# Mutations of a minibinder against a Lysobacter DUF1877 protein

The target is a DUF1877 domain-containing protein from Lysobacter. Its modelled binding site consists largely of loops, where aromatic and aliphatic side chains lie alongside charged ones.

Target sequence: MGMTWSATAVDAQRTAALLRAPQQIIETLYAGYDADKAAGRVAYLDKAWHAIHFVLNQSAWEGEPPWNWAIFGGEPVSQDPDEDAPRHVPADHVRQIAAALATLPADEFARRYDAQALADADIYPDVIWLRDGDEAKDYVVSYYAELIGFYTDAAARGDSVFTSIG

Starting minibinder, 65 residues: MSRRERIYRRAMREARAYHGGGFQKIYRSSIRLRILINRYFDAHPNVNDAQEADLMARARAIIRS

Predicted starting complex, target first:
């Protein structure tokens, strides 16, 4: 199992409750995962997250808001230096992400996709971009389409978002 | 705590020391170090002390790039 990206969209009341006990956020979101998923409040991008970031920003790690926030946005919920904390994307950043992604539909994202550029930039998981051709492209594009829907719905509800890679 | 996790935490302490208050560079390092370390353990199922030293050298190169 590789490194995967996931996100949960939560309303303002639940956000406040989670942030009051940041060390419990992972356990709390895990315990509610099935209900959140059934409510359309979960995005799971598998290993596509780094390729999505690269296509949005034309950089492996950098970019400009709100584009660089789609995958790597938010602040860690814990300041413990020995902890990989989930990140919290506040509701106003969620709205900006959603507005940006709405301007780049999946078919236009697919036209930007460049397997050689991904390989040259060492985008995780690096061997598949050239090896798997159009299957890798379809994999990334389908997850990008899900990400658009996730942020669109989260923004419409006024949600904030908690993300993790792991 | 596993050897893999101890190595990751050691490397992250070095990344934080190197980047200081560079929040995004520390975050970039955390992701790159997980990728490096996981690949290393996939290639070397029984990491010994010499291999740990080699892996830490590779981690430092990642941190500085």

Helix 2 of the binder supplies most of the starting interface, with Ile31 set against target Trp49, Trp61, Phe72 and Ile165. All structures and binding changes are computational predictions, not laboratory measurements. Each mutant is made from, and compared with, the working design, meaning the best sequence so far.

## p.Ile35Met

The p.Ile35Met mutant seems, in prediction, to bind less strongly than the working design. Binder Ile35, on helix 2, rests against target Tyr124. With the flexible, unbranched methionine, the binder cannot be placed reliably, so new contacts are unknown. Ile35 stays.

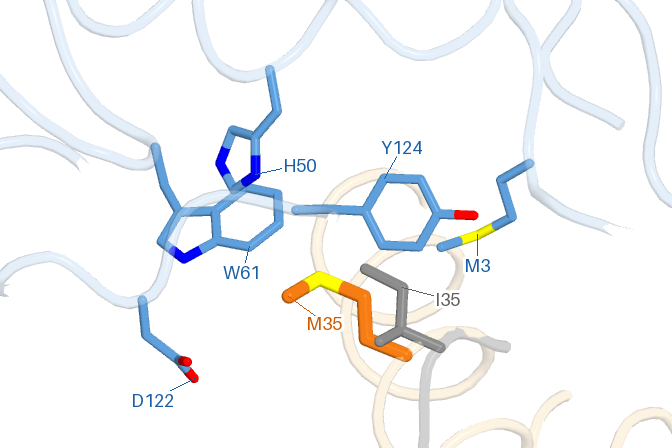
The p.Ile35Met site, with the old side chain gray, the new one orange, and target Met3, His50, Trp61, Asp122 and Tyr124 blue. Throughout, dashed lines are the polar contacts of just the one model drawn; a bond that most other predictions lack is treated as absent in the text.

## p.Ile35Trp

When p.Ile35Trp is tried, modelled binding drops. A large aromatic ring replaces the isoleucine beside target Tyr124, and no dependable binding arrangement emerges. Added hydrophobic bulk appears a poor substitute for isoleucine's shape, and the mutation is discarded.

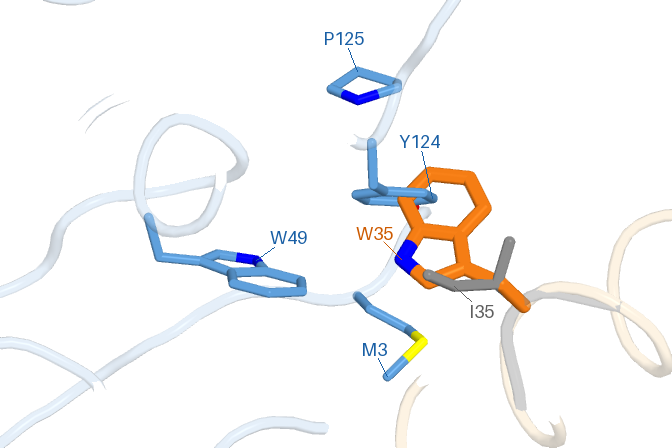
The p.Ile35Trp mutant overlaid on the earlier pose, with target Met3, Trp49, Tyr124 and Pro125.

## p.Arg32Trp

Where p.Arg32Trp is made, predicted affinity slips. Binder Arg32, on helix 2, lies against target Trp61, whereas the mutant's position on the target is uncertain. Arginine can lay its positive charge over an aromatic ring, which may be what tryptophan fails to replace. Arg32 is kept.

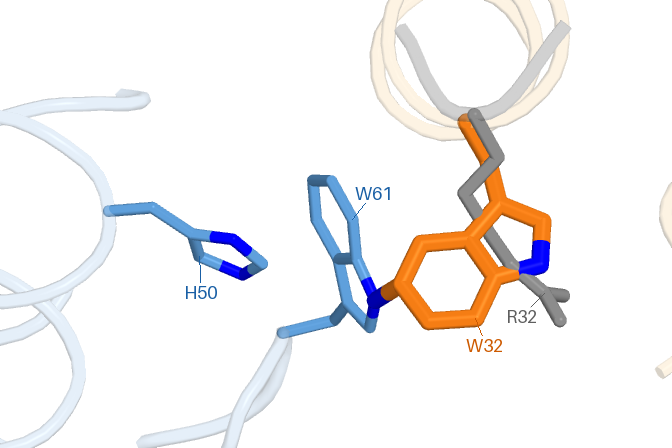
The p.Arg32Trp site with target His50 and Trp61.

## p.Arg34Phe

For p.Arg34Phe, computed binding is lower. Binder Arg34, on helix 2, touches target Met3 and forms a salt bridge with target Asp84. Phenylalanine offers neither charge nor hydrogen-bonding groups, a plausible cost, although the mutant complex is too uncertain to interpret. Arg34 remains.

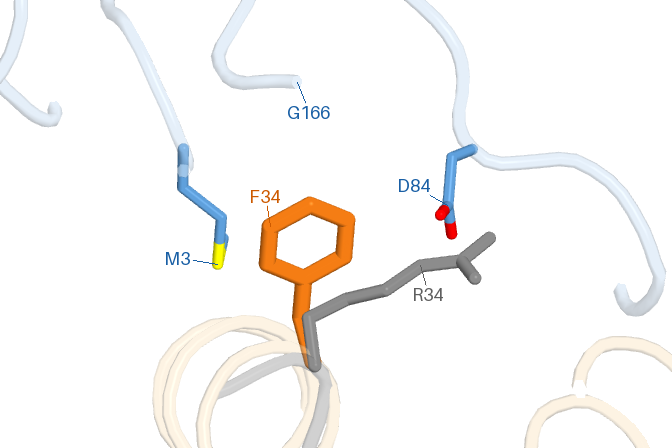
The p.Arg34Phe mutant overlaid on the earlier pose, with target Met3, Asp84 and Gly166.

## p.Ile35Thr

With p.Ile35Thr, predicted binding weakens. Threonine keeps isoleucine's branching but offers target Tyr124 less nonpolar surface, and the binder again lacks a reliable placement. Taken with the methionine and tryptophan mutants, this suggests that both shape and hydrophobicity matter here. The starting sequence remains the working design.

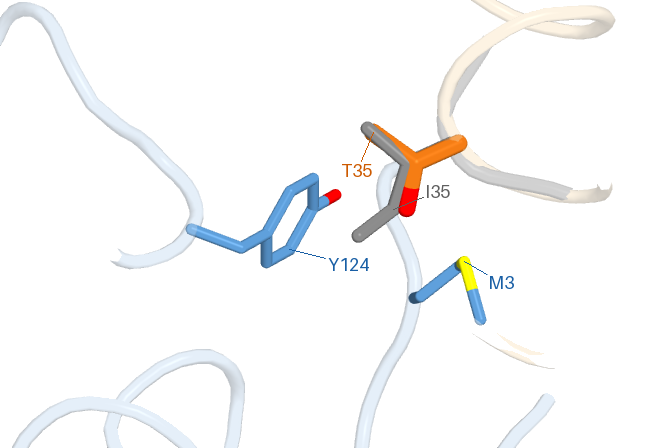
The p.Ile35Thr mutant overlaid on the earlier pose, with target Met3 and Tyr124.

## p.Asn38Met

The change p.Asn38Met gives a tighter predicted hold on the target. Binder Asn38, on helix 2, only grazes target Met3, while methionine settles against target Tyr124. Elsewhere, binder Gln24 gains a hydrogen bond to target Arg87, and binder Arg34 now contacts target Ile165 and hydrogen-bonds to its backbone. The benefit may therefore involve better seating of the whole helix. The mutation enters the working design.

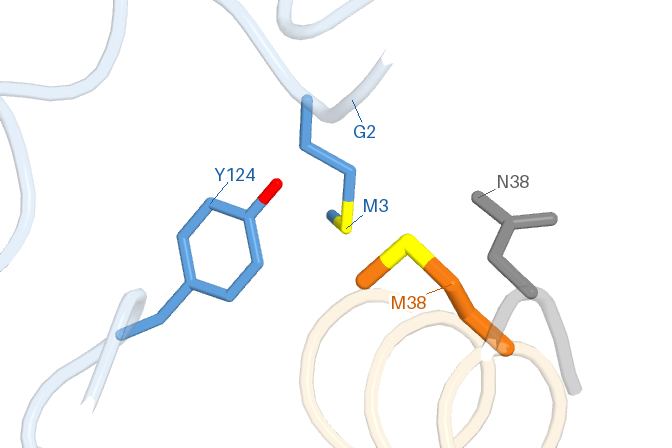
The p.Asn38Met site with target Gly2, Met3 and Tyr124.

## p.Met38Leu

The p.Met38Leu mutant seems, as modelled, to bind about as strongly as the working design. Leucine meets target Tyr124 as methionine does, suggesting that either nonpolar side chain suits the ring. A hydrogen bond from binder Arg9 to the backbone of target Asp82 disappears at no evident cost. Met38 is retained.

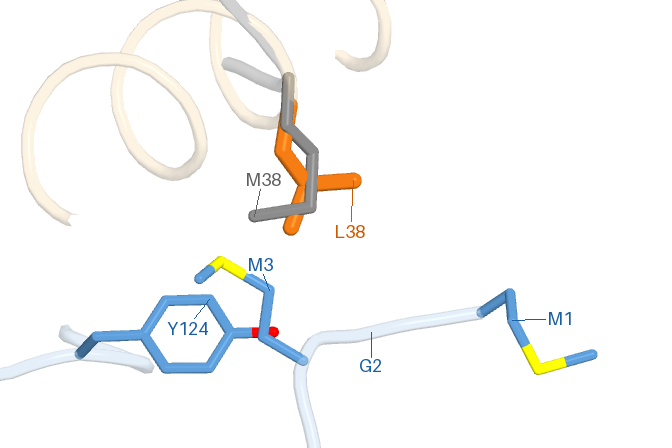
The p.Met38Leu site with target Met1, Gly2, Met3 and Tyr124.

## p.Phe23Thr

When p.Phe23Thr is tried, modelled binding rises sharply. Binder Phe23, on helix 2, lies against target Glu75 and Pro76. Threonine keeps the proline contact and hydrogen-bonds to the glutamate, so a small hydroxyl-bearing residue may suit this acidic spot better than a bulky ring.

The gain comes although binder Arg9 loses its bond to the target Asp82 backbone and binder Arg34 loses its packing against target Ile165. Thr23 is carried forward with Met38.

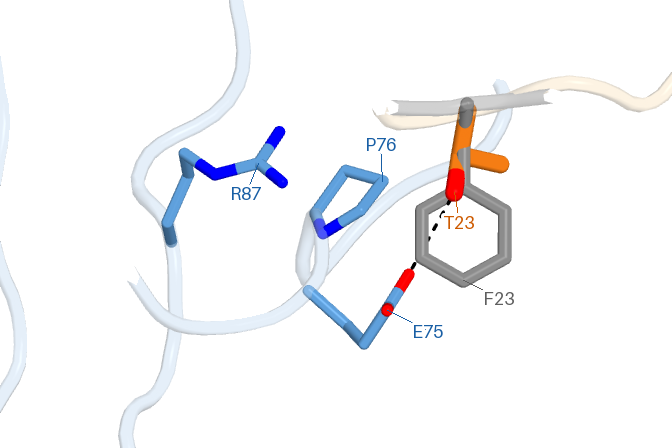
The p.Phe23Thr site with target Glu75, Pro76 and Arg87.

## p.Arg28Leu

Where p.Arg28Leu is made, predicted affinity climbs. Binder Arg28, on helix 2, contacts target Trp61 and forms a salt bridge with target Glu62. Leucine gives these up to sit against target Phe72, and covering that ring may be worth more than the charge pair.

Binder Gln24 also switches its hydrogen bond from the backbone of target Gly74 to that of Phe72, and binder Tyr8 leaves target Asp84 for Glu83. Leu28 joins the working design.

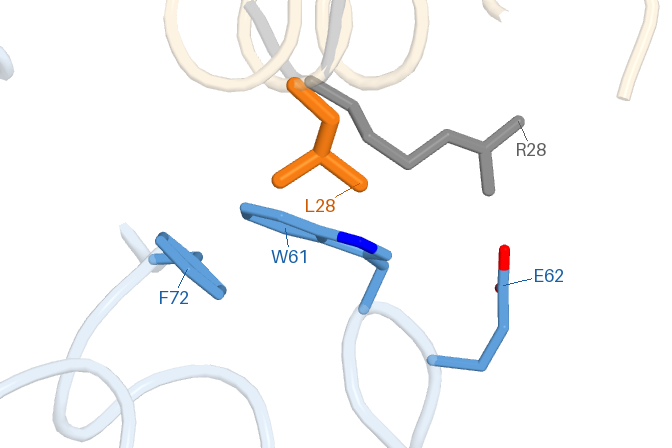
The p.Arg28Leu site with target Trp61, Glu62 and Phe72.

## p.Arg34Tyr

For p.Arg34Tyr, expected binding is lower. Tyrosine preserves the contact with target Met3 but lacks arginine's hydrogen bond to the target Ile165 backbone. Among other shifts, target Trp61 loses contact with binder Ile35 and gains it with binder Leu28. Both aromatic replacements at position 34 fare worse, suggesting a need for arginine's flexible reach and charged tip. Arg34 stays.

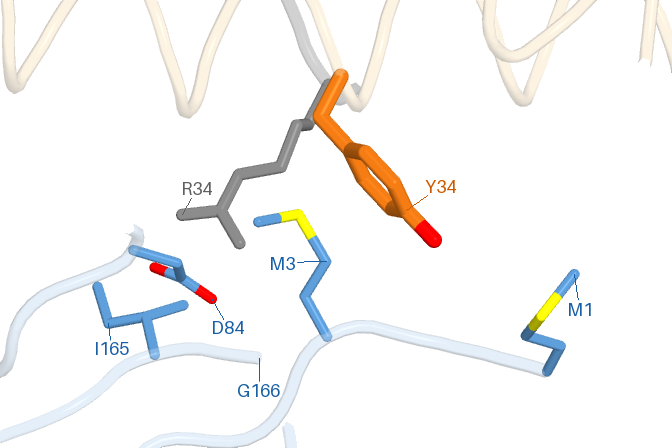
The p.Arg34Tyr site with target Met1, Met3, Asp84, Ile165 and Gly166.

## p.Tyr27His

With p.Tyr27His, computed binding weakens. Binder Tyr27, on helix 2, rests against target Phe72 and Arg87. Histidine keeps these contacts and adds a hydrogen bond to Arg87, so the contacts alone do not explain the loss. The larger tyrosine ring may cover the surface better, and it is kept.

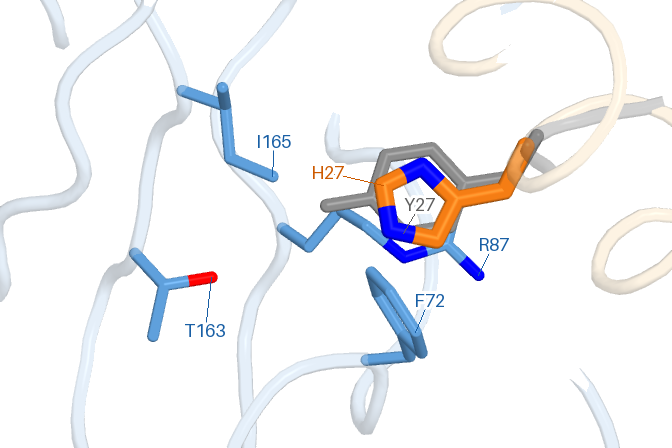
The p.Tyr27His site with target Phe72, Arg87, Thr163 and Ile165.

## p.Arg16Ala

The change p.Arg16Ala leaves the predicted hold neither tighter nor looser. Binder Arg16, on helix 1, has no persistent partner in the working design, while alanine touches target Pro81. Binder Tyr8 and Arg9 regain hydrogen bonds to target Asp84 and the Asp82 backbone, respectively, suggesting that these helix 1 contacts add little net benefit. The mutation is not adopted.

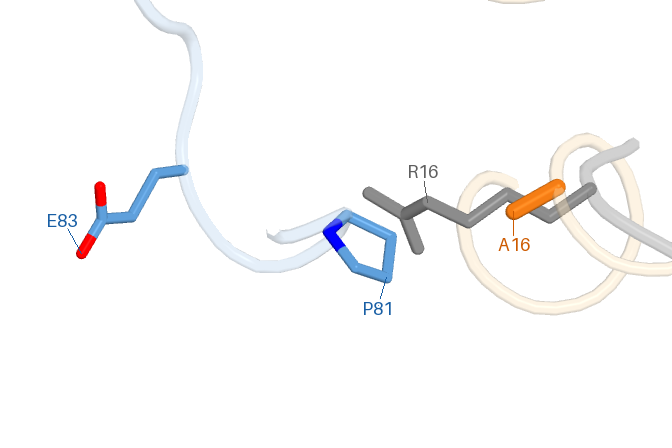
The p.Arg16Ala site with target Pro81 and Glu83.

## p.Ala53Arg

The p.Ala53Arg mutant seems, by prediction, to bind about as strongly as the working design. Neither side chain at this position on binder helix 3 consistently reaches the target, which probably explains why added size and charge matter little. Ala53 remains.

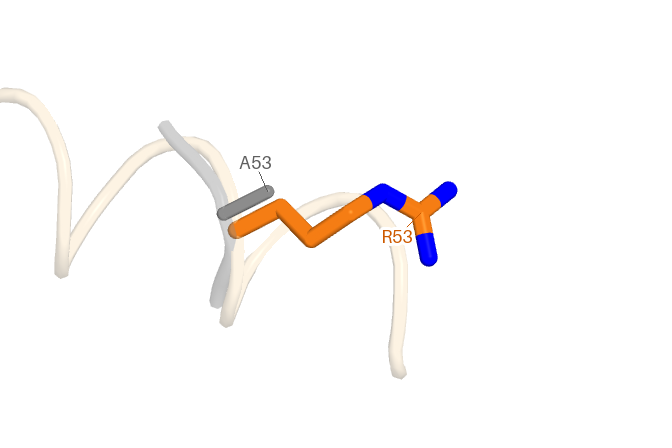
The p.Ala53Arg site, with no target residue close enough to draw.

## p.Tyr27Gln

When p.Tyr27Gln is tried, modelled binding drops. Glutamine contacts and hydrogen-bonds to target Arg87 but loses tyrosine's contact with target Phe72. Binder Gln24 also loses its bonds to Arg87 and the Phe72 backbone. As with histidine, a new hydrogen bond apparently cannot make up for tyrosine's broad ring. Tyr27 is retained.

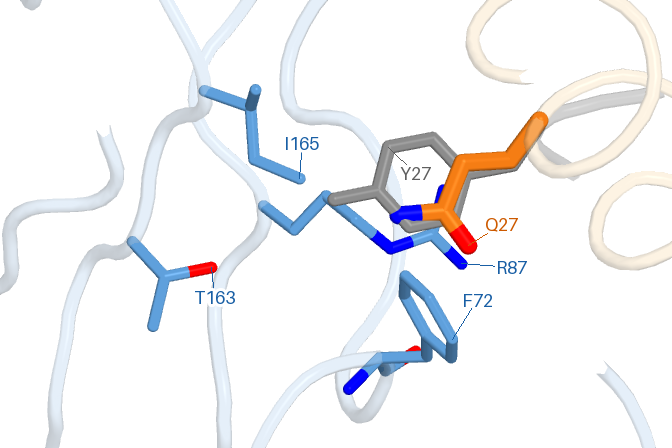
The p.Tyr27Gln site with target Phe72, Arg87, Thr163 and Ile165.

## p.Met38Gln

Where p.Met38Gln is made, predicted affinity is preserved. Glutamine exchanges methionine's contact with target Tyr124 for a hydrogen bond to the backbone of target Met1. Since methionine, leucine and glutamine perform alike, either a nonpolar or a polar contact may suffice where asparagine hardly engages. Met38 stays.

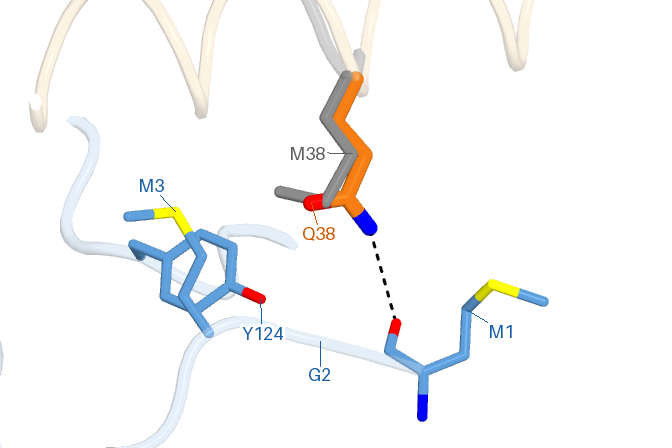
The p.Met38Gln site with target Met1, Gly2, Met3 and Tyr124.

## p.Gln51Glu

For p.Gln51Glu, computed binding is steady. The mutation adds a negative charge to binder helix 3 with little change in shape, and neither residue makes a lasting target contact. The working design is unchanged.

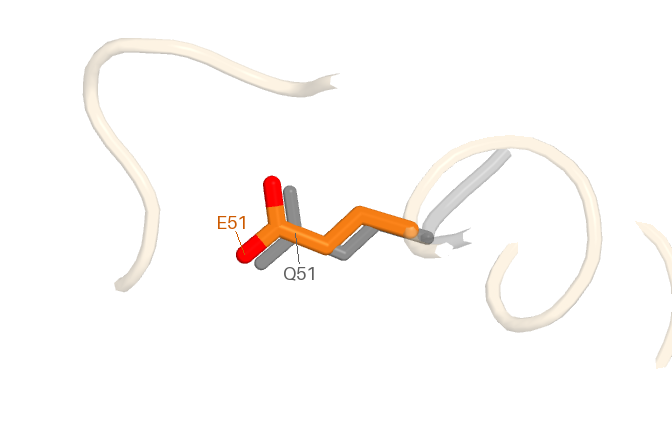
The p.Gln51Glu site, with no target residue near enough to show.

## p.Arg39Leu

With p.Arg39Leu, predicted binding holds steady. Binder Arg39, on helix 2, lies against target Asp126 in a salt bridge, whereas leucine finds no regular partner. Contacts also shift at binder Tyr8, Thr23, Leu28 and Ile35. The salt bridge appears dispensable, perhaps because water competes for both charges. The mutation is not carried forward.

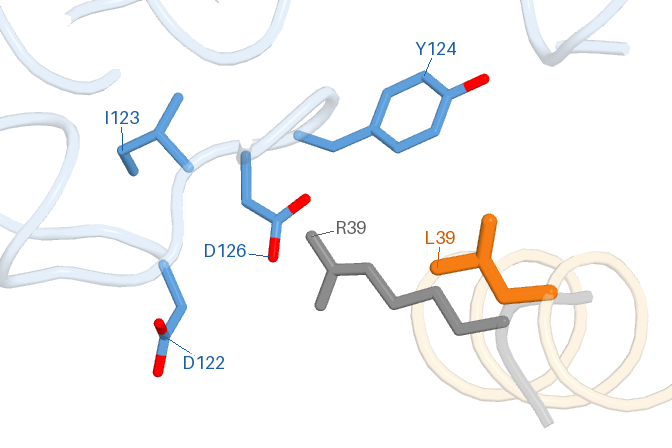
The p.Arg39Leu site with target Asp122, Ile123, Tyr124 and Asp126.

## p.Phe23Thr + p.Arg28Leu + p.Asn38Met

The best design of the series carries p.Phe23Thr + p.Arg28Leu + p.Asn38Met. It is predicted to bind far better than the starting sequence, and its interface is modelled with confidence.

Final sequence: MSRRERIYRRAMREARAYHGGGTQKIYLSSIRLRILIMRYFDAHPNVNDAQEADLMARARAIIRS

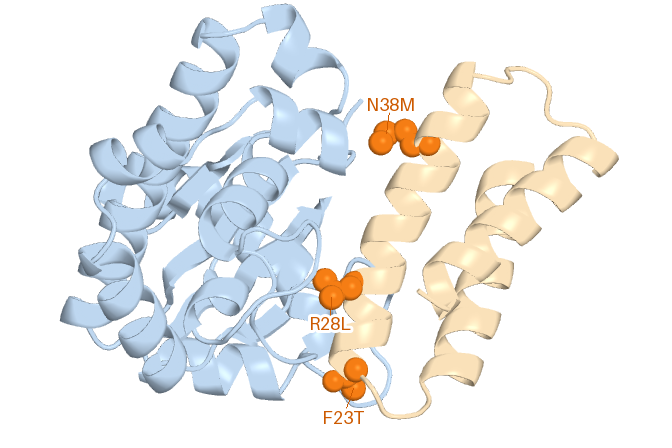
The final complex, with the target pale blue, the binder pale orange, and side chains that differ from the start as orange spheres.

## What the target wants from a binder

The predictions favor an interface carried by binder helix 2, with nonpolar side chains facing the target's aromatic residues. Binder Tyr27 and Leu28 cover target Phe72, while binder Ile35 meets target Met3, Trp61 and Tyr124. Between them, binder Ile31 contacts target Trp49, Trp61, Phe72 and Ile165, although no mutant tests it.

Around this core, the predictions favor arginine at binder position 32, against target Trp61, and at 34, within reach of the target Ile165 backbone. Binder Gln24, also untested, supplies hydrogen bonds. At position 23, the small, polar threonine is much preferred to phenylalanine, although its bond to target Glu75 is absent from the final model. Position 38 accepts methionine, leucine or glutamine, and the mutations at 16, 39, 51 and 53 make little difference.

The predictions disfavor the aromatic replacements tried for binder Arg32 and Arg34, smaller polar residues in place of Tyr27, and, at least in the starting sequence, methionine, tryptophan or threonine in place of Ile35. At positions 27 and 28, side chains suited to covering target Phe72 fare better than those offering an extra hydrogen bond or salt bridge.